Editing an antibody Fv against a bacterial nucleotidyltransferase domain protein

The target was a bacterial polymerase beta nucleotidyltransferase domain-containing protein: MKLKERFLKIAEDFSVELIFLFGSQKEKGYSLLKGEKIRDTDPLADLDVGVVFKKGAFPKKPYKNFGSLYFEFAEIFSPLKIDLVFLQETESVLQFEAIKGICVFKKSREALDDYIERVLKFAADWKVMRDRIDNEFLGLGARYDK

Starting Fv, with heavy (H:) and light (L:) chains each numbered sequentially: VH: QVQLQESGPGLVKPSETLSLTCTVSGFSIYGRSFHWVRQAPGKGLEWLGVIYYTGEAYYNTPFTSRLTISVDTSKNQFSLKLSSVTAADTAVYYCARLFSVLDHHWGQGTLVTVSS VL: EIVLTQSPDFQSVTPKEKVTITCRASQSGFSVFHWYQQKPDQSPKLLIKHADILESGIPSRFSGSGSGTDFTLTINSLEAEDAATYYCQQNYGNLATFGQGTKLEIK

Computed backbone of the complex, before any changes:
Amino acid sequence: MKLKERFLKIAEDFSVELIFLFGSQKEKGYSLLKGEKIRDTDPLADLDVGVVFKKGAFPKKPYKNFGSLYFEFAEIFSPLKIDLVFLQETESVLQFEAIKGICVFKKSREALDDYIERVLKFAADWKVMRDRIDNEFLGLGARYDK
Amino acid sequence: QVQLQESGPGLVKPSETLSLTCTVSGFSIYGRSFHWVRQAPGKGLEWLGVIYYTGEAYYNTPFTSRLTISVDTSKNQFSLKLSSVTAADTAVYYCARLFSVLDHHWGQGTLVTVSS
Amino acid sequence: EIVLTQSPDFQSVTPKEKVTITCRASQSGFSVFHWYQQKPDQSPKLLIKHADILESGIPSRFSGSGSGTDFTLTINSLEAEDAATYYCQQNYGNLATFGQGTKLEIK
Repeated sequence: MKLKERFLKIAEDFSVELIFLFGSQKEKGYSLLKGEKIRDTDPLADLDVGVVFKKGAFPKKPYKNFGSLYFEFAEIFSPLKIDLVFLQETESVLQFEAIKGICVFKKSREALDDYIERVLKFAADWKVMRDRIDNEFLGLGARYDK
Repeated sequence: QVQLQESGPGLVKPSETLSLTCTVSGFSIYGRSFHWVRQAPGKGLEWLGVIYYTGEAYYNTPFTSRLTISVDTSKNQFSLKLSSVTAADTAVYYCARLFSVLDHHWGQGTLVTVSS
Repeated sequence: EIVLTQSPDFQSVTPKEKVTITCRASQSGFSVFHWYQQKPDQSPKLLIKHADILESGIPSRFSGSGSGTDFTLTINSLEAEDAATYYCQQNYGNLATFGQGTKLEIK
């Protein structure tokens, strides 16, 4: 990615461990990071940019850090309108949507794996409910080991 | 080493177009935005406008009819054109990065005099 | 249409005294503020970013504070080298604006 050095600087200065692109515009956002031109932008659609901070480093004044970090990403993803999300303050469903997106920055593989594991543990009850619906609707037996 | 360097003619005749180029070295302009700011002799700083690496530009209201900012990513440069200049446009012109707190930079500035 | 109003426009100050410069924004909201020092024939020099974060290499006698529409630059023990013009700046949306400047002189 052309912007790797810039993401490293953002991570260092803002104590960011992970950055995800998600939602309907995620592929366009990723194309910009590869140096590709984008077409047919929807001016009403936002690129969802999710940020995970280092453990114990969540900002004490989030609205201040939000402004500065927003300006950094707004430059990178121009002309896409961004929706910046501090994932650790959101519901587990939104965090699950983020990890299904594109991880465009990770401080380490361990940081990414630890975060994904934490999010998936909170989603475990959904697997049980989904399996019950599948069995009732599709007539399938419970074959899942997880 | 990061550097922003202004270049262009130091003398421009009234009613003509002032043209300046900012050459960026030490990092790519890709993924970034850049600004023009000027300062008339003995006066304060006046923000002119910003351009994003994508070519989108935004201008200070008094300049919307006369000012064009452009970018050339292949040369790592951005430029200013100010049309219909008068003596009031005599100033030191700076290129700068103002939106990022991570890599905030100013050029040395270049004096442009508007005189017959 | 953002206007930044600095106060005072000019101040003559005795060395080692405390100096306070204020900046008032005409609009509040989602924005970022900076403070600059400019000496004659030089480019502006960033002193304070984010209203209260001291830039690397700037002496600790400089500090910034404020939120909303009211921001303050403080020099706790003025030194002769601090004679300069000081500007506040606001980033707001795709726009930037400077205050009119405050000139400090040493008695």

All structures and outcomes were computed, and none was measured in an experiment.

Round 1 made the edits H:Y30W and L:N91V. H:Tyr30 had rested against target Lys2, Leu3 and Gly35 and hydrogen-bonded to the backbone of target Leu32 and Gly35, while L:Asn91 had touched target Phe71. The calculation strongly disfavored the pair. No reliable binding pose emerged, perhaps because tryptophan is bulkier and lacks the tyrosine hydroxyl.

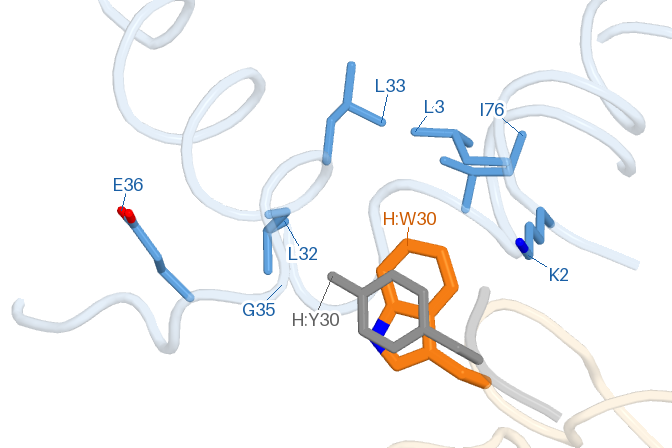
H:Y30W near target Leu3, Leu32 and Gly35, with the old side chain gray, the new one orange and target residues blue. Here and below, any dashes link polar atoms that lie close in one sampled model; the discussion ignores those that don't recur across predictions.

Round 2, again from the start, combined H:Y30N with H:Y52T, replacing a second tyrosine that lay against target Glu75 and Ser78. The modelled interaction got weaker. Neither new residue held a contact and the binder shifted, suggesting that short side chains could not span the gaps the rings left.

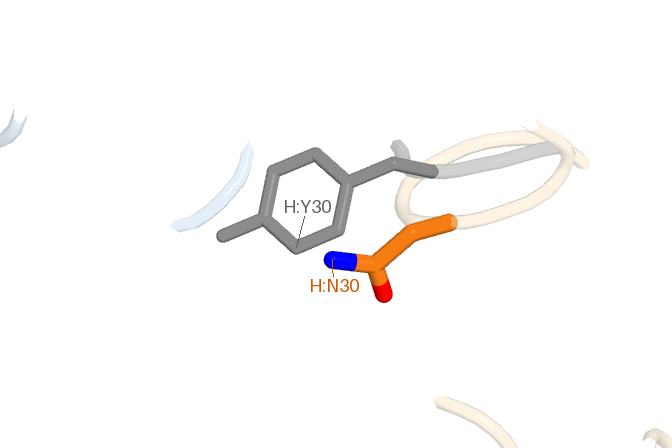
H:Y30N, with the old binder superposed on the new pose.

Round 3 tried H:S33T and H:S100Y. H:Ser33 had hydrogen-bonded to target Glu75 through both backbone and side chain, and H:Ser100 to target Glu72. This variant was expected to be a much weaker binder. It could not be placed with confidence, possibly because larger residues did not fit beside those carboxylates.

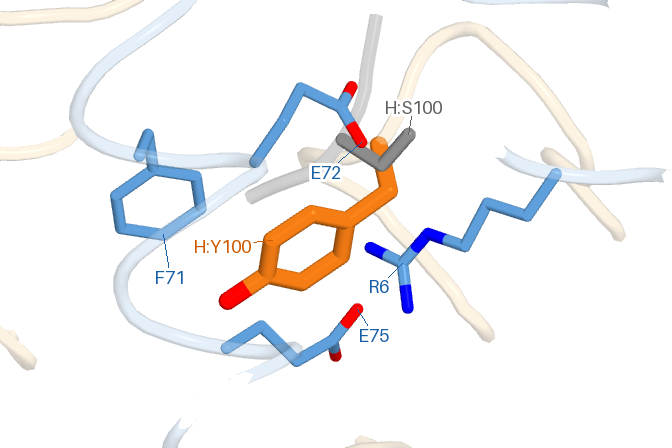
H:S100Y near target Phe71, Glu72 and Glu75.

Round 4 paired H:R32D with H:T54L. H:Arg32 had sat against the similarly charged target Arg6, and H:Thr54 had hydrogen-bonded to target Ser78. The edits were predicted to be very harmful. The pose became uncertain, so any benefit from relieving charge repulsion was apparently outweighed, perhaps by lost packing or the missing hydroxyl.

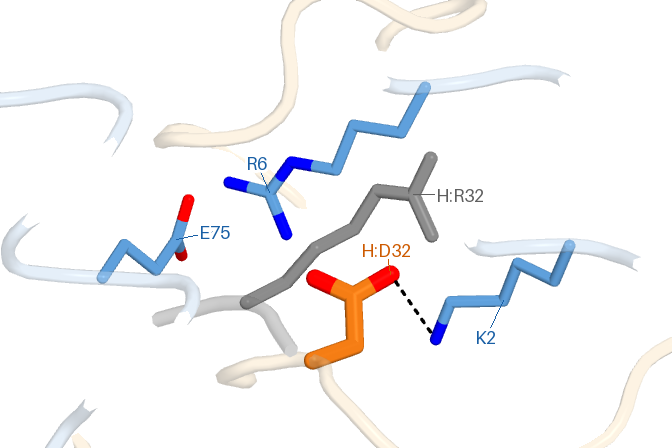
H:R32D near target Lys2, Arg6 and Glu75.

Round 5 introduced H:Y30S and H:L102D, replacing the ring beside target Leu3 and a leucine nestled among target Lys9, Ile10, Asp13, Phe14 and Glu72. Predicted binding weakened. No dependable pose remained; aspartate plausibly suited neither the hydrophobic nor the acidic parts of that patch, though the tyrosine was also gone.

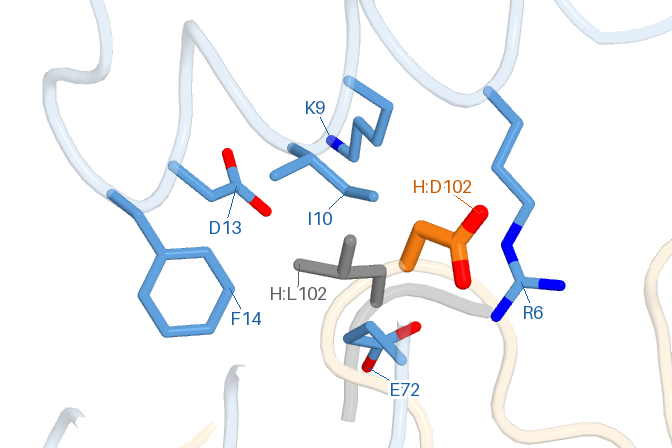
H:L102D laid onto the earlier pose, near target Ile10, Asp13, Phe14 and Glu72.

Round 6 tested H:S33Q and L:F30S. H:Ser33 had bonded to target Glu75, and L:Phe30 had covered target Phe66, Gly67 and Tyr70. The modelled interaction got far weaker. The binder found no convincing placement, which could reflect crowding by glutamine, lost aromatic packing or both.

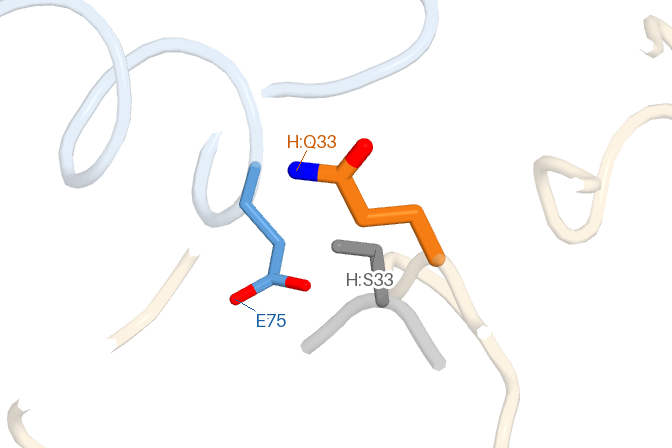
H:S33Q beside target Glu75.

Round 7 brought in H:E56V and L:G93K. H:Glu56 had hydrogen-bonded to target Ser78 and touched target Pro79, while L:Gly93 had only grazed target Phe71. The pair was predicted to be helpful and was carried forward as the current lead. H:Val56 kept the proline contact without the hydrogen bond, and L:Lys93 remained peripheral. Valine may have suited the nonpolar proline ring, or the more positive charge the target's acidic residues, but neither edit was tested alone.

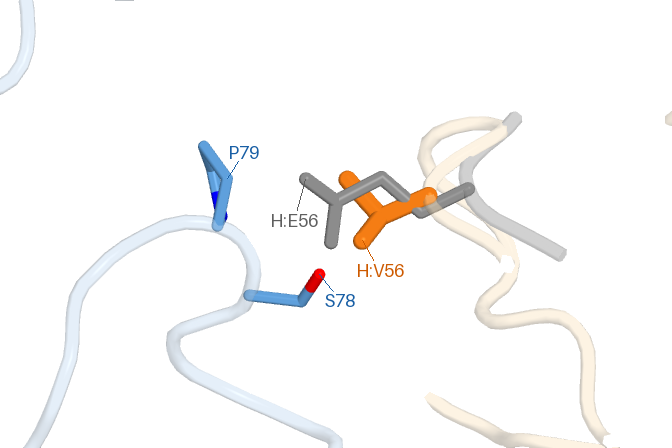
H:E56V beside target Ser78 and Pro79.

Round 8 added H:G31E and L:N91M to the current lead. The H:Gly31 backbone had hydrogen-bonded to target Arg6, and L:Asn91 had met target Phe71. The calculation disfavored this variant. Both contacts survived, but the binder moved, parting H:Tyr30 from target Leu3 and breaking the bond from H:Ser100 to target Glu72. The cost therefore seemed indirect.

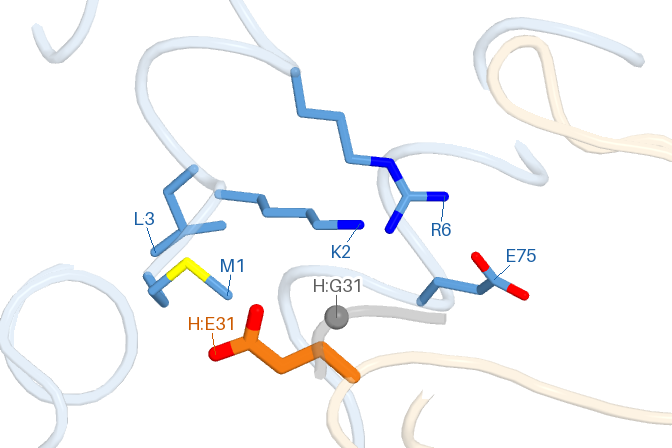
H:G31E near target Lys2, Leu3 and Arg6.

Round 9 revisited H:T54L, now with L:N91I, at the contacts with target Ser78 and Phe71 respectively. A weaker binder was expected. L:Ile91 still met the ring, but H:Leu54 only brushed target Leu32 and Ser78, so the lost hydrogen bond was a likely contributor.

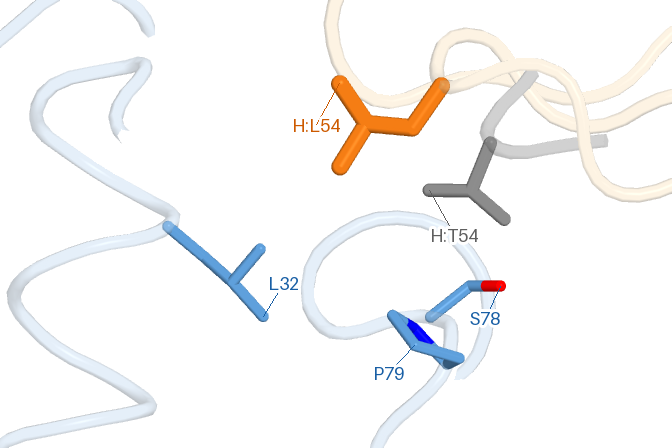
H:T54L near target Leu32, Ser78 and Pro79.

Round 10 made H:Y52F and H:F99L. H:Tyr52 had lain along target Glu75 and Ser78, and H:Phe99 against target Phe71. The edits were predicted to be harmful. Both replacements kept those partners and H:Phe52 also reached target Ala74, yet the pose shifted and H:Tyr30 left target Leu3. Even conservative edits could apparently alter how the binder was seated.

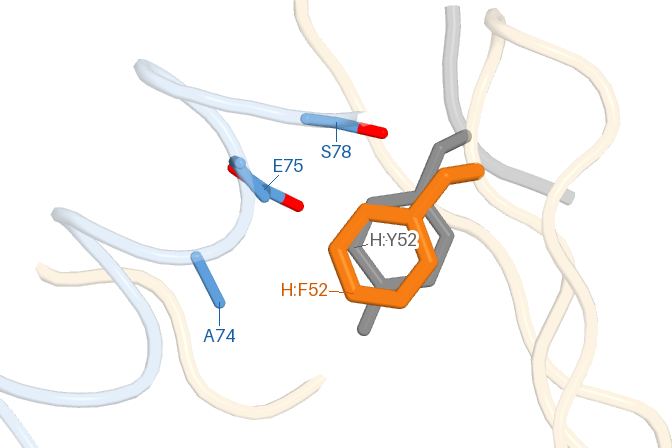
H:Y52F near target Ala74, Glu75 and Ser78.

Round 11 combined L:N91T with the reversion L:K93G. L:Asn91 had leaned on target Phe71, which L:Lys93 scarcely reached. The modelled interaction got weaker. Neither new residue kept a lasting contact, suggesting poorer coverage of that ring, although the lost positive charge could also have mattered.

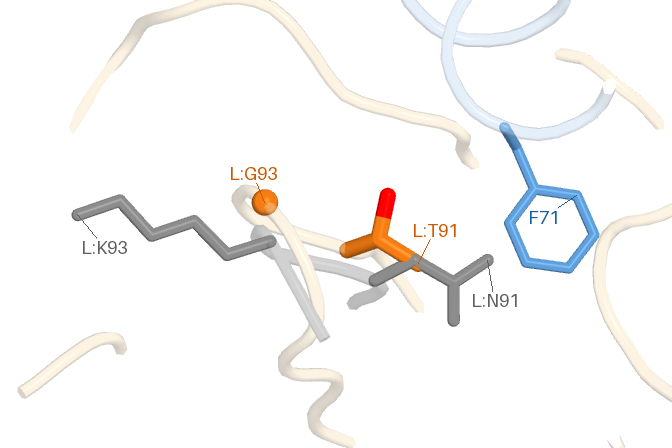
L:N91T and L:K93G near target Phe71.

Round 12 tried H:Y52E and L:N91W, replacing the tyrosine on target Glu75 and Ser78 and the asparagine on target Phe71. The pair was heavily disfavored by the calculation. Both positions disengaged, the binder moved, and H:Gly31 lost its bond to target Arg6. Repulsion from target Glu75 and the bulk of tryptophan were plausible causes.

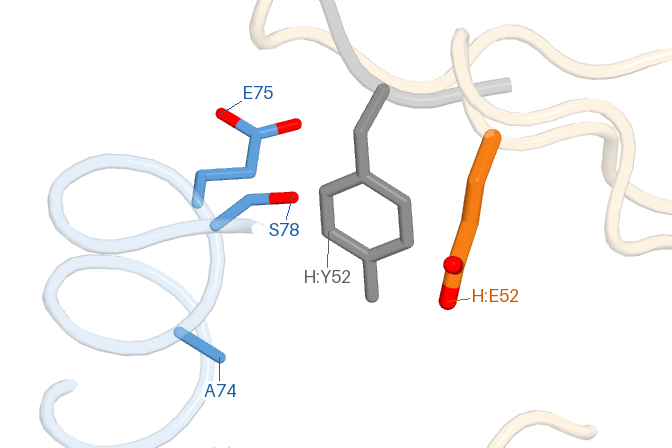
H:Y52E near target Ala74, Glu75 and Ser78.

Round 13 tested H:Y30F and H:Y53K. In the current lead, H:Tyr30 touched target Leu3, and H:Tyr53 hydrogen-bonded to the backbone of target Ile76. Much weaker binding was predicted. Both hydroxyls were gone, but without a trustworthy pose the contacts could not explain the drop.

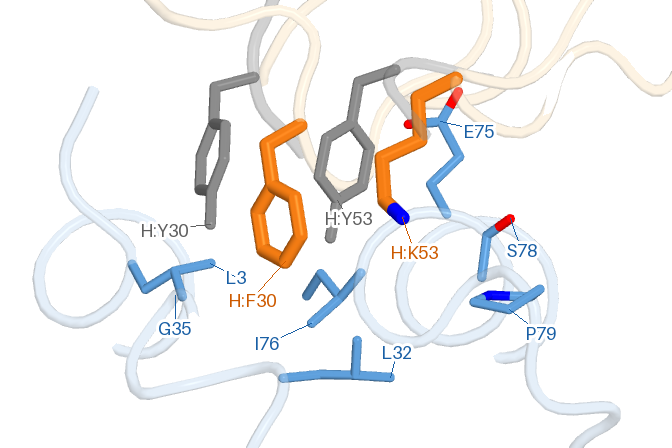
H:Y30F and H:Y53K near target Leu3, Leu32, Ile76 and Ser78.

Round 14 introduced H:S28A and L:Y92M. H:Ser28 had made no consistent contact, and L:Tyr92 had just skimmed target Phe71. The edits were predicted to be harmless but brought no clear gain, so the current lead stayed. The replacements were equally uninvolved, probably because both sites lay at the rim of the interface.

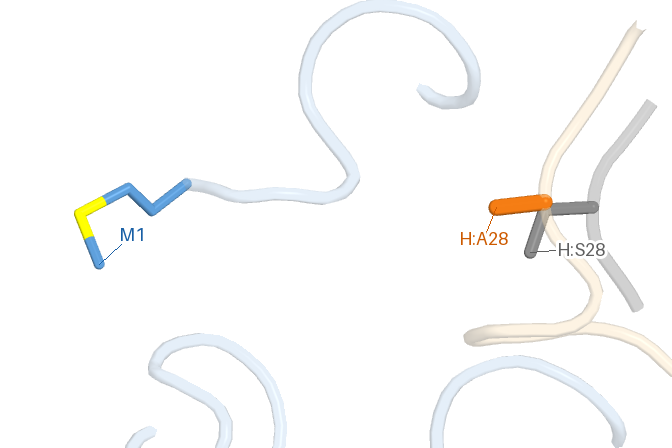
H:S28A near target Met1.

Round 15 paired H:Y53S with L:N91V, changing the residues that bonded to the target Ile76 backbone and touched target Phe71. The modelled interaction weakened. Neither replacement engaged the target steadily, and serine was presumably too short to reach that backbone. The larger drop in round 1, which shared L:N91V, hinted that H:Y30W had been costly, though the parent designs differed.

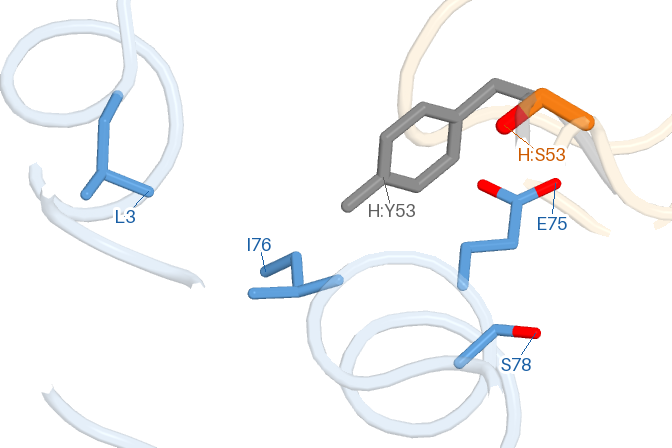
H:Y53S near target Glu75, Ile76 and Ser78.

Round 16 made H:T54S and H:V101T. H:Thr54 had hydrogen-bonded to target Ser78, while H:Val101 had touched target Ser68 and bonded through its backbone to target Glu72. The calculation favored the pair, and it became the current lead. H:Ser54 kept the hydrogen bond and also reached target Pro79, whereas H:Thr101 only grazed target Glu72. Dropping a methyl while keeping the hydroxyl may have let H:Ser54 settle closer, but the contacts did not fully explain the gain, and the edits were not separated.

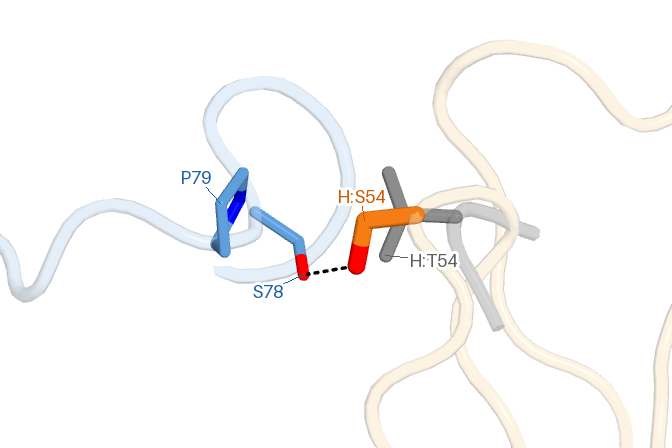
H:T54S beside target Ser78 and Pro79.

The best design overall carried H:T54S, H:E56V, H:V101T and L:G93K, and was expected to be a much stronger binder than the start: VH: QVQLQESGPGLVKPSETLSLTCTVSGFSIYGRSFHWVRQAPGKGLEWLGVIYYSGVAYYNTPFTSRLTISVDTSKNQFSLKLSSVTAADTAVYYCARLFSTLDHHWGQGTLVTVSS VL: EIVLTQSPDFQSVTPKEKVTITCRASQSGFSVFHWYQQKPDQSPKLLIKHADILESGIPSRFSGSGSGTDFTLTINSLEAEDAATYYCQQNYKNLATFGQGTKLEIK

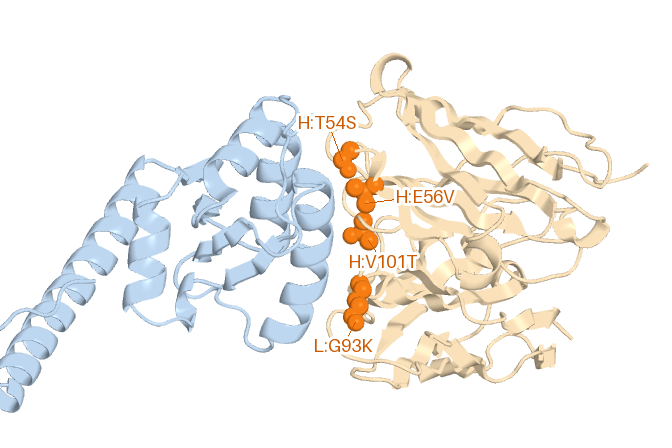
The final complex, with the target pale blue, the binder pale orange and side chains that differ from the start as orange spheres.

Because edits came in pairs, the preferences at single positions remained inferences. The predictions favored a polar center, with small hydroxyl residues at H:Ser33 and H:Ser100 bonding to target Glu75 and Glu72, and the unedited H:Arg97 forming a salt bridge to target Glu75. Around it they favored keeping large side chains: H:Tyr30 on target Leu3 and Gly35, H:Tyr52 and H:Tyr53 along target Glu75 to Ser78, hydrophobic H:Leu102 by target Ile10, and aromatic H:Phe99 and L:Phe30 on target Phe71 and Phe66. L:Asn91 was best left beside target Phe71, since every variant that replaced it was disfavored. At the target's Ser78 and Pro79 loop, the favored combination was a small hydroxyl at H:Ser54 and a compact nonpolar residue at H:Val56.

The predictions argued against replacing those heavy-chain tyrosines, enlarging the central serines, or placing acidic residues at H:Gly31, H:Arg32, H:Tyr52 or H:Leu102. The computed gains came from variants that left the central serines and the surrounding aromatic rings in place.